# Variants of a minibinder against a D-Ala-D-Ala carboxypeptidase family protein

The starting design was a 65-residue minibinder modelled with one helix and one strand against its target, a D-Ala-D-Ala carboxypeptidase family metallohydrolase from Bacteroidota.

Target sequence: MQLTKNFTLEEMIRSSTASRRGFNEQFKPGPEIISNLQGLCTNILQPLRDYIMMPIFVSSGYRCEQLNKAVGGVKNSQHLTGEAADLQAVGAMENCELFEAIKKAKLPFDQLLWEFGDGQNPDWVHVSFSPQNRRQVLYIGR

Starting design: MSERDAIYYQRIARLFNRVARKNGVSIYNPFTARLDTRIGQVRLEAVLGGVERTFEVPVDLDEVR

The two are predicted to dock like this:
């Protein structure tokens, strides 16, 4: 199912861990989750993709409860509701450049997180789109 | 993300919210926050009443480790 030009439902729910461990609810998102993923892709991911003119790797999108627990996600994660995605830059782009592009394009994120890394790049970029609309930028770990 | 990383993330997020509240920044409003683990300090930036404010707050790193 195509959510936007460059983002599909399949990639937003993809998990090798869920497949391997039989967490089948991962692949059966309800209409509210799909609606949230649509909002995230329409308002954040697709405009970001258009801004940077480079592919974006979605390493994690929606997580069902079993998956979220298995990967060590927090109890109130916005991944549980399809409101968040973990992103990695591809090709010559670095994750820090992806992070800065989200700010420079003035995308309407709820939270933008620099996750771990080595001080120059995060290990991944977490972005959310939510009615909370907090517009918070957080650096988690070093 | 490992369980240890998830606990660390939760503790840091809670720390940022505590620093925000203590300095009059709503946790439902925009802010930027970073923990400097070299000096045990949270740097939090927000716009309050149209004015950019920066709060540099010492914290106990044992709270997040």
């Amino acid at each position: 199912m195509q959510l936007t030009k460059n983002f599909t439902l399949e990639e937003m729910i993809r998990s090798s861990t869920a497949s391997r461990r039989g967490f089948n609810e991962q692949f059966k998102p309800g209409p509210e989750i799909i609606s949230n993923l649509q909002g995230l892709c329409t308002n954040i991911l697709q405009p970001l993709r258009d801004y940077i003119m480079m592919p974006i790797f979605v390493s994690s999108g929606y997580r069902c409860e079993q998956l979220n627990k298995a990967v060590g996600g927090v109890k109130n994660s916005q991944h549980l509701t399809g409101e968040a995605a973990d992103l990695q830059a591809v090709g010559a782009m670095e994750n820090c450049e992806l992070f800065e592009a989200i700010k420079k394009a003035k995308l309407p994120f709820d939270q933008l997180l620099w996750e771990f890394g080595d001080g120059q790049n995060p290990d991944w970029v977490h972005v959310s789109f939510s009615p909370q609309n907090r517009r918070q930028v957080l650096y988690i770990g070093r | 993300m490992s369980e240890r990383d998830a606990i660390y993330y939760q503790r840091i997020a809670r720390l940022f919210n505590r620093v925000a509240r203590k300095n009059g920044v709503s946790i439902y409003n925009p802010f930027t926050a970073r923990l400097d683990t070299r000096i045990g300090q949270v740097r939090l930036e927000a716009v309050l009443g149209g004015v950019e404010r920066t709060f540099e707050v010492p914290v106990d790193l044992d709270e997040v480790r």

The binder's first strand paired with target V137 and Y139 through the backbones of F31 and A33. Its first helix lay across target loop residues G72, V74 and F116 and strand residues L113, L138 and I140. All structures and effects reported here are a model's predictions, plausible but untested by experiment.

Each mutant was compared with the parent sequence, meaning the best design at that point. Edits were always to the binder, and residues numbered above 65 belong to the target.

## Y8Q, F16W and P30I

In the helix, Y8 had rested on target F116 and G141, and F16 on L138; loop residue P30 had met R135. Substituting glutamine, tryptophan and isoleucine was predicted to weaken binding greatly. The mutant could not be placed reliably, so no single edit could be blamed.

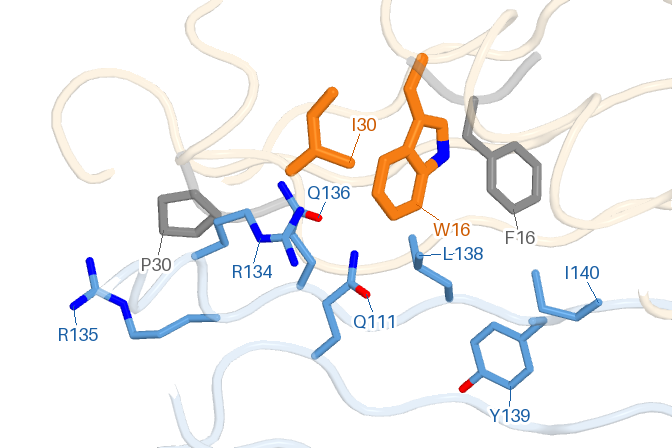
F16W and P30I overlaid on the parent pose near target R135 and L138, with old side chains gray, new ones orange and target residues blue. The close-ups each come from a single predicted structure, whose polar contacts are dashed; a bond that most other predictions lack is treated as absent in the text.

## Y9H, A33S and R34K

Helix residue Y9 had touched target V74, L113 and I140, while strand residue A33 bonded to V137 and Y139 and R34 lay against Y139. The edits were predicted to weaken binding severely. No dependable pose emerged, although serine's polarity or histidine's smaller ring may have contributed.

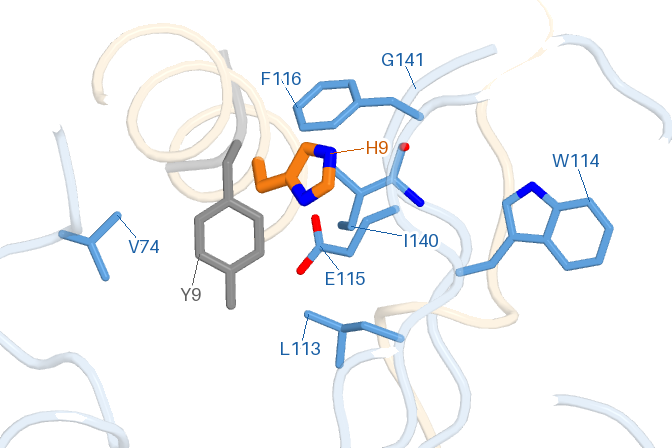
Y9H overlaid on the parent pose near target V74, L113, E115 and I140.

## A6R, Y9K and Q10W

These edits all fell in the helix, where A6 had contacted target G72, Y9 had covered V74, L113 and I140, and Q10 had met V74. Together they were predicted to strengthen binding greatly, and the mutant became the parent sequence.

K9 stayed against I140 and formed a salt bridge with target E115. R6 remained on G72, whereas W10 found no lasting partner. Lysine plausibly suited this site by laying its hydrocarbon stem on I140 and offering its charge to E115, though the combined edits did not isolate that effect.

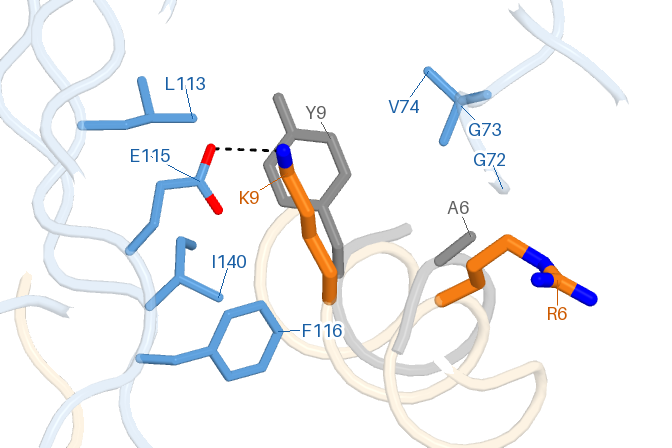
Y9K and A6R with target G72, E115 and I140.

## F16V, I27Y and T37Y

Helix residue F16 had covered target L138. In the loops, I27's backbone had bonded to Q136 and T37 had grazed R142. Binding was predicted to weaken sharply with these edits. The pose was uncertain; valine may have been too short to cover L138.

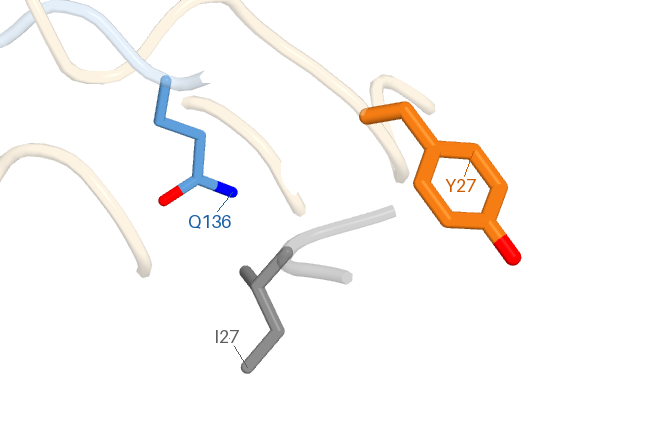
I27Y overlaid on the parent pose beside target Q136.

## D62S

Loop residue D62 had made no consistent contact with the target. Serine was predicted to leave binding essentially unchanged and was not kept. It also stayed off the interface, which probably explained why losing the charge mattered little.

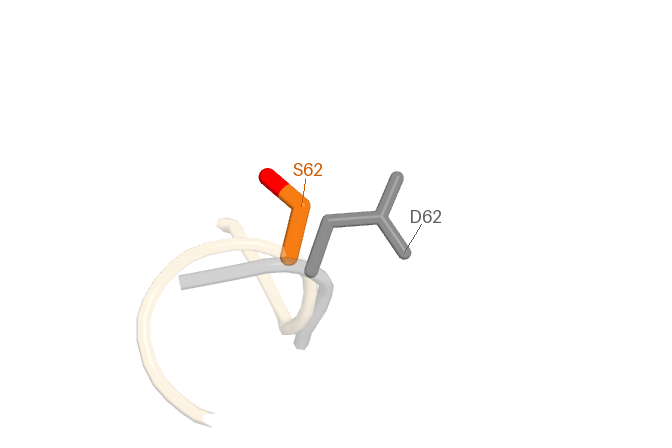
D62S, with no target residue near enough to draw.

## I12M, I27V and F31I

Helix residue I12 had sat on target I140, and I27's backbone had bonded to Q136. Strand residue F31 had touched Q136 and L138 while pairing with V137. This combination was predicted to weaken binding.

M12 only brushed Y139 and I140, and binder N29 lost its bond to Q136. V27 and I31 preserved the earlier contacts, with I31 adding a backbone bond to R135. Looser packing by the flexible methionine was one possible cause.

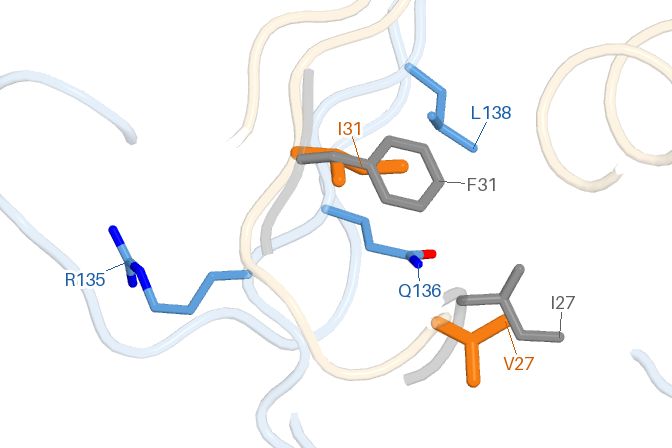
F31I and I27V with target R135, Q136 and L138.

## A13I

A13, in the helix, had lacked a regular target partner. Isoleucine there was predicted to strengthen binding and was carried forward. It reached target I140, suggesting that the larger side chain buried hydrophobic surface that alanine could not.

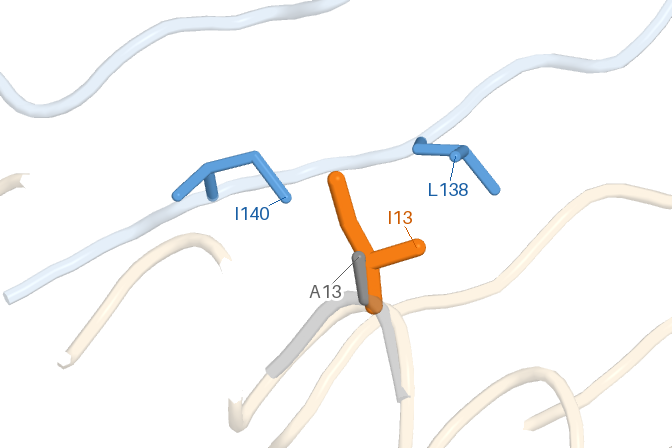
A13I with target L138 and I140.

## R6H, Y8H and F16V

In the new parent sequence, R6 lay along target G72 and G73, and F16 on L138. Y8 touched G141 and R142 and hydrogen-bonded to the G141 backbone. Editing all three was predicted to weaken binding substantially.

The binder shifted. H6 gained bonds to the V71 and G72 backbones, but H8 disengaged and V16 hardly reached L138. Binder I13 and N29 also lost their contacts. Shrinking both aromatic residues probably cost the helix its support.

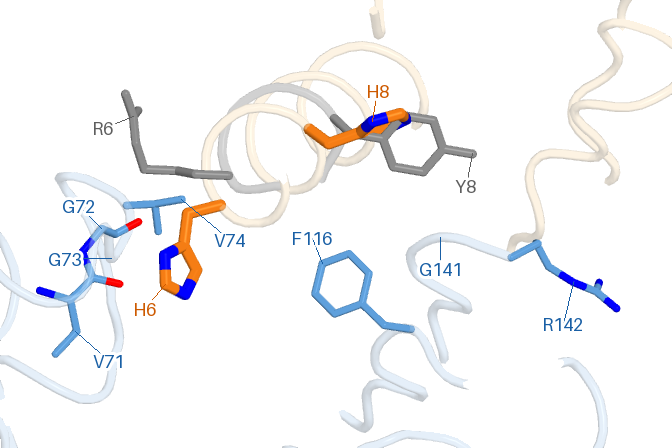
R6H and Y8H with target V71, G72, G141 and R142.

## D5M, T32W and A33I

Helix residue D5 had touched target F116 and formed a salt bridge with R142. In the strand, T32 had rested on V137, and A33 had paired with V137 and Y139. The edits were predicted to weaken binding greatly, and left no trustworthy pose. Loss of the charge pair or crowding along the strand could have been responsible.

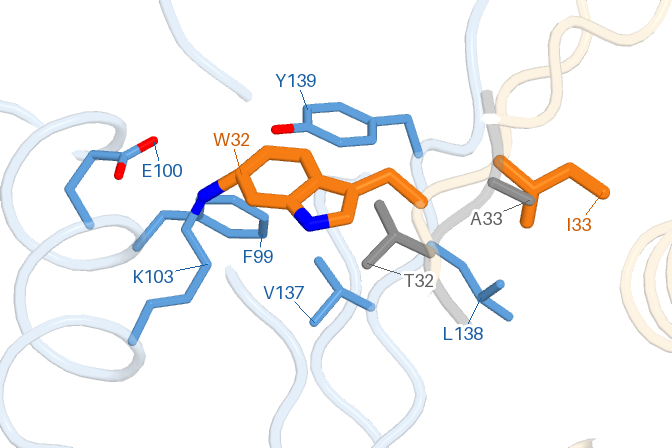
A33I and T32W with target F99, K103, V137 and Y139.

## R6L, Y8W and F16Y

R6 had contacted target G72 and G73, Y8 had engaged G141 and R142, and F16 had covered L138. Binding was predicted to be far weaker in this mutant. With no reliable pose the cause remained open, but keeping positions 8 and 16 aromatic was not sufficient.

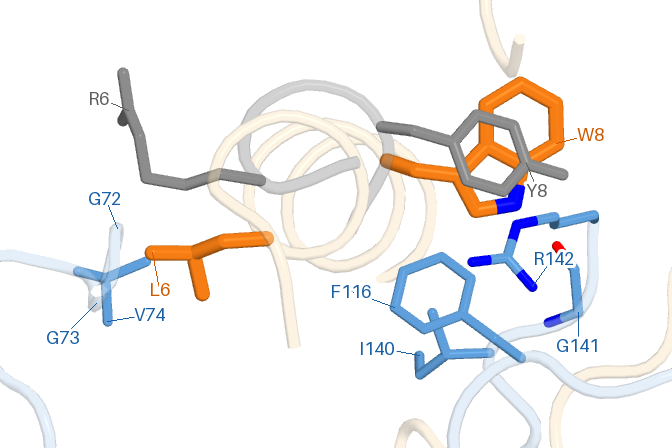
Y8W and R6L overlaid on the parent pose near target G72, G73, G141 and R142.

## N29E

Loop residue N29 had bonded to target Q136 through its backbone. No appreciable change in binding was predicted for glutamate, and the parent sequence stood. The bond persisted, as expected for a main-chain interaction.

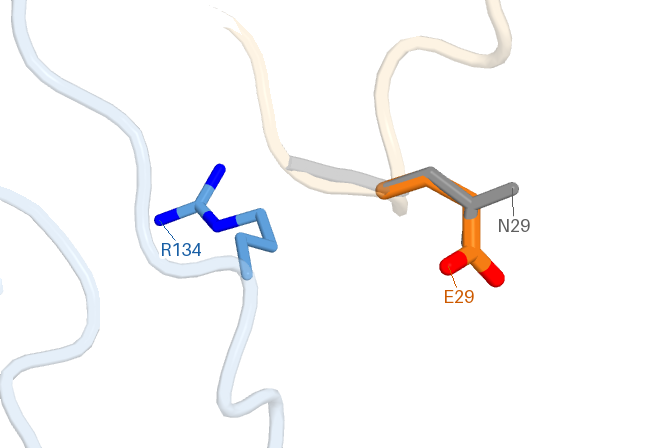
N29E beside target R134.

## D5E

D5 had lain against target F116 and paired with R142. Lengthening it to glutamate left predicted binding about the same, so the edit was not adopted. E5 kept both interactions, although binder Y8 no longer packed against G141. Either acid seemed able to serve here.

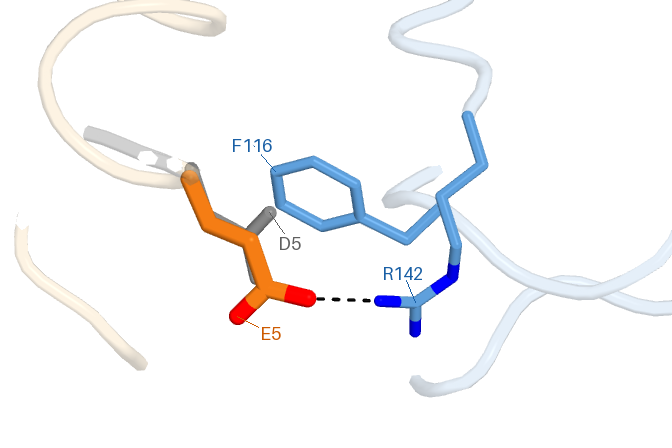
D5E with target F116 and R142.

## Y8E

The Y8 side chain had sat against target G141 and R142, bonding to the G141 backbone. Glutamate alone was predicted to weaken binding severely. No credible pose remained, suggesting that a negative charge, even near R142, could not replace the ring's packing.

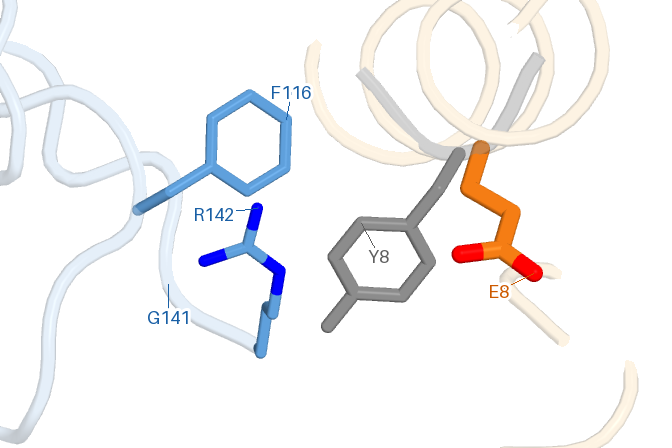
Y8E overlaid on the parent pose near target F116, G141 and R142.

## I12Q

I12 had made a hydrophobic contact with target I140. The change to glutamine was predicted to weaken binding greatly, and the binder's position became uncertain. A long, flexible side chain with a polar tip probably matched this nonpolar surface poorly.

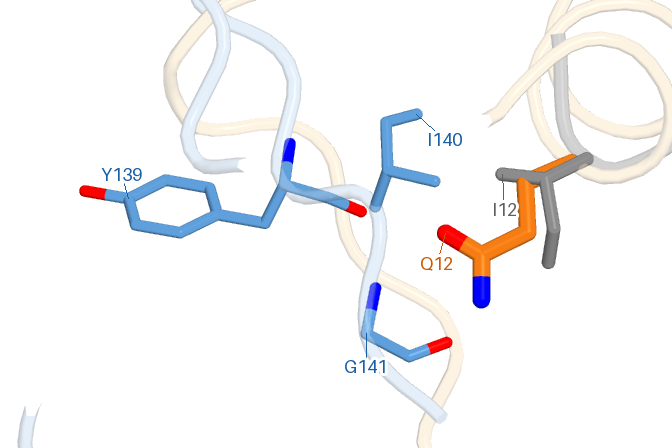
I12Q overlaid on the parent pose near target Y139, I140 and G141.

## K9L

K9 had touched target I140 and formed the salt bridge with E115. With leucine in its place, binding was predicted to weaken sharply. L9 retained I140 but lost E115, and binder I13 slipped off I140. New contacts from binder W10 to V74 and T32 to Y139 did not compensate, which pointed to the charge pair as lysine's main contribution.

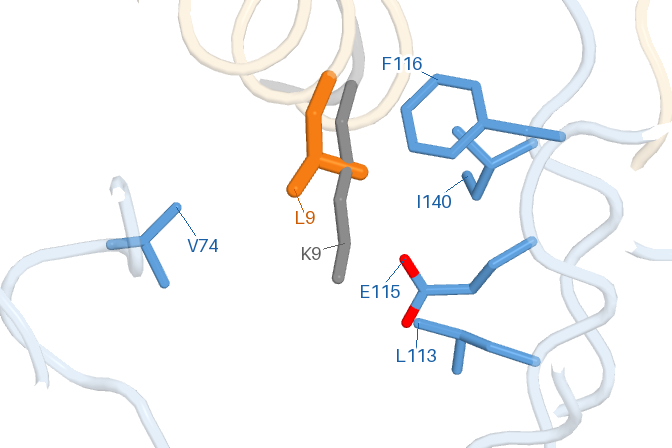
K9L with target V74, E115 and I140.

## M1R, I13H and P30N

At the binder's N-terminus, M1 had touched target F116 and shared a backbone bond with V71. I13 had met I140, and P30 had met R135. These edits were predicted to weaken binding by a wide margin.

R1 came away from the target, and binder K9 traded its packing against E115 for F116. H13 touched L113 and I140, while N30 kept R135 and added a backbone bond to R134. Release of the N-terminus may have outweighed those gains.

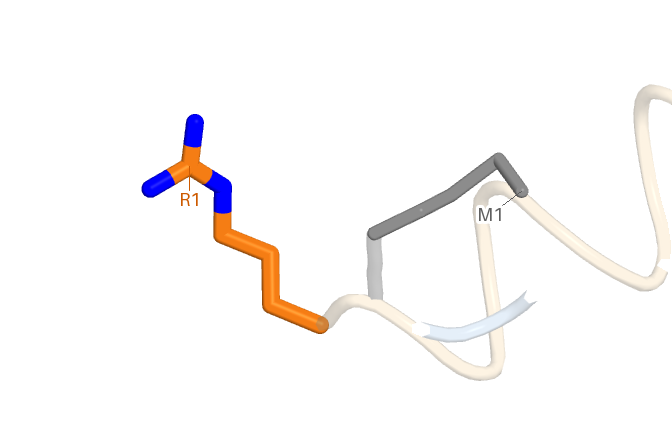
M1R, with the old binder overlaid on the new pose and no target residue near enough to draw.

## W10Q, I12T and N29Q

W10 had been without a stable partner, I12 had rested on target I140, and N29's backbone had bonded to Q136. The combination was predicted to strengthen binding and became the parent sequence.

The restored Q10 regained V74, and T12 and Q29 kept their predecessors' contacts, although binder I13 left I140. The V74 contact may have helped, but no edit was tested alone. Threonine is β-branched like isoleucine, which could explain why position 12 accommodated it better than glutamine or methionine.

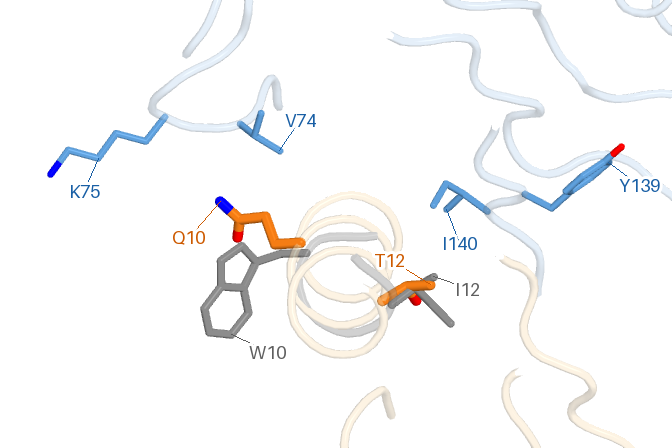
I12T and W10Q with target V74, K75, Y139 and I140.

## R6Q, F16W and P30Q

R6 had spanned target G72 and G73, F16 had covered L138, and P30 had leaned on R135. This mutant was predicted to bind far more weakly.

Q6 kept only G72. W16 spread over L138, Y139 and I140, and Q30 added a backbone bond to R134, but binder T12 lost I140 and M1 lost its bond to V71. The bulky indole or the loss of arginine may have unseated the helix.

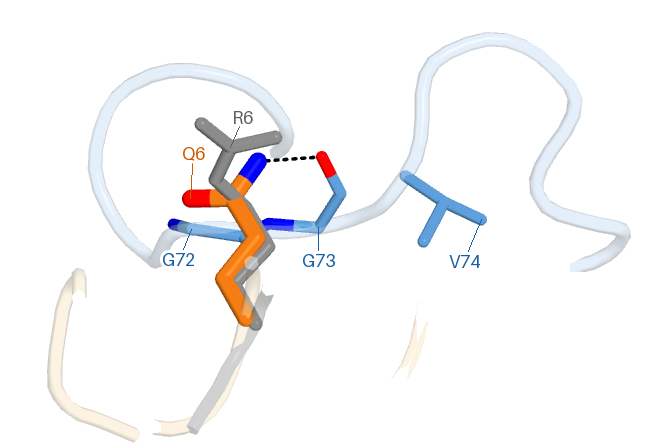
R6Q with target G72, G73 and V74.

## Y8F, Q10K and I27V

Y8 had bonded to target G141 while touching it and R142, Q10 had met V74, and I27's backbone had bonded to Q136. The edits were predicted to make little difference to binding and were not retained.

F8 kept the packing without the hydrogen bond, and V27 kept the backbone bond. K10 left V74, while binder M1 lost its V71 bond and R6 lost G73. The ring at position 8 thus appeared to matter more than its hydroxyl, and the V74 contact seemed dispensable in this setting.

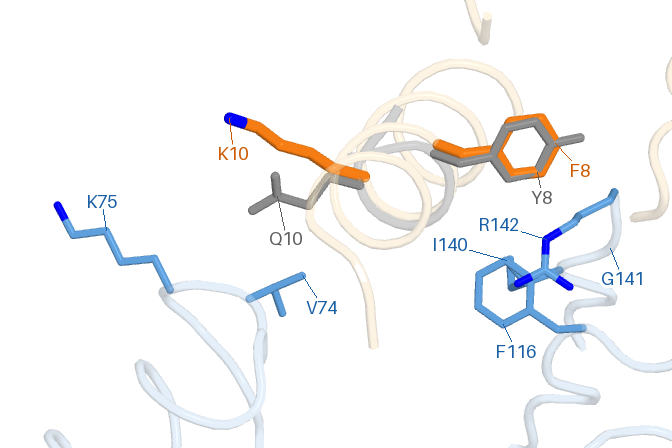
Y8F and Q10K with target V74, F116, G141 and R142.

## The design carrying A6R, Y9K, I12T, A13I and N29Q

The best design overall came from the W10Q, I12T and N29Q mutant, in which position 10 returned to its starting residue. Its accumulated edits were predicted to strengthen binding greatly over the start, and its interface was modelled with confidence.

Final design: MSERDRIYKQRTIRLFNRVARKNGVSIYQPFTARLDTRIGQVRLEAVLGGVERTFEVPVDLDEVR

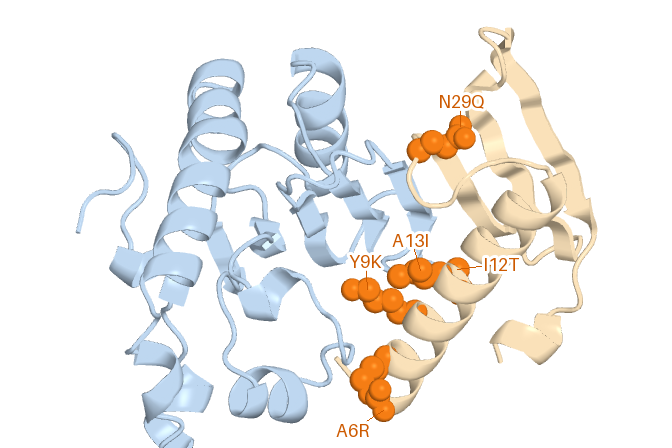
The final complex, with the target pale blue, the binder pale orange and side chains that differ from the start as orange spheres.

## What the predictions favored

The predictions favored a binder strand paired with target V137 and Y139 through positions 31 and 33, alongside a helix with matching charges. Lysine at position 9, facing target E115, had the clearest support, while either acid at position 5 paired with R142. Packing was best served by tyrosine or phenylalanine at 8, a compact β-branched residue at 12 against I140, and isoleucine over alanine at 13, although that residue's direct contact did not persist. Binder M1, R6, F16 and P30 also appeared worth keeping, on the weaker evidence of combined edits. Positions 29 and 62 tolerated substitution, as did 27 with valine.

The predictions disfavored an uncharged leucine at 9, glutamate at 8 and glutamine at 12. Every mutant that replaced F16 also fared poorly, as did the one that enlarged positions 32 and 33, though each carried other edits. Added hydrogen bonds or wider packing brought no predicted benefit in the mutants that also loosened the helix's hold at several points.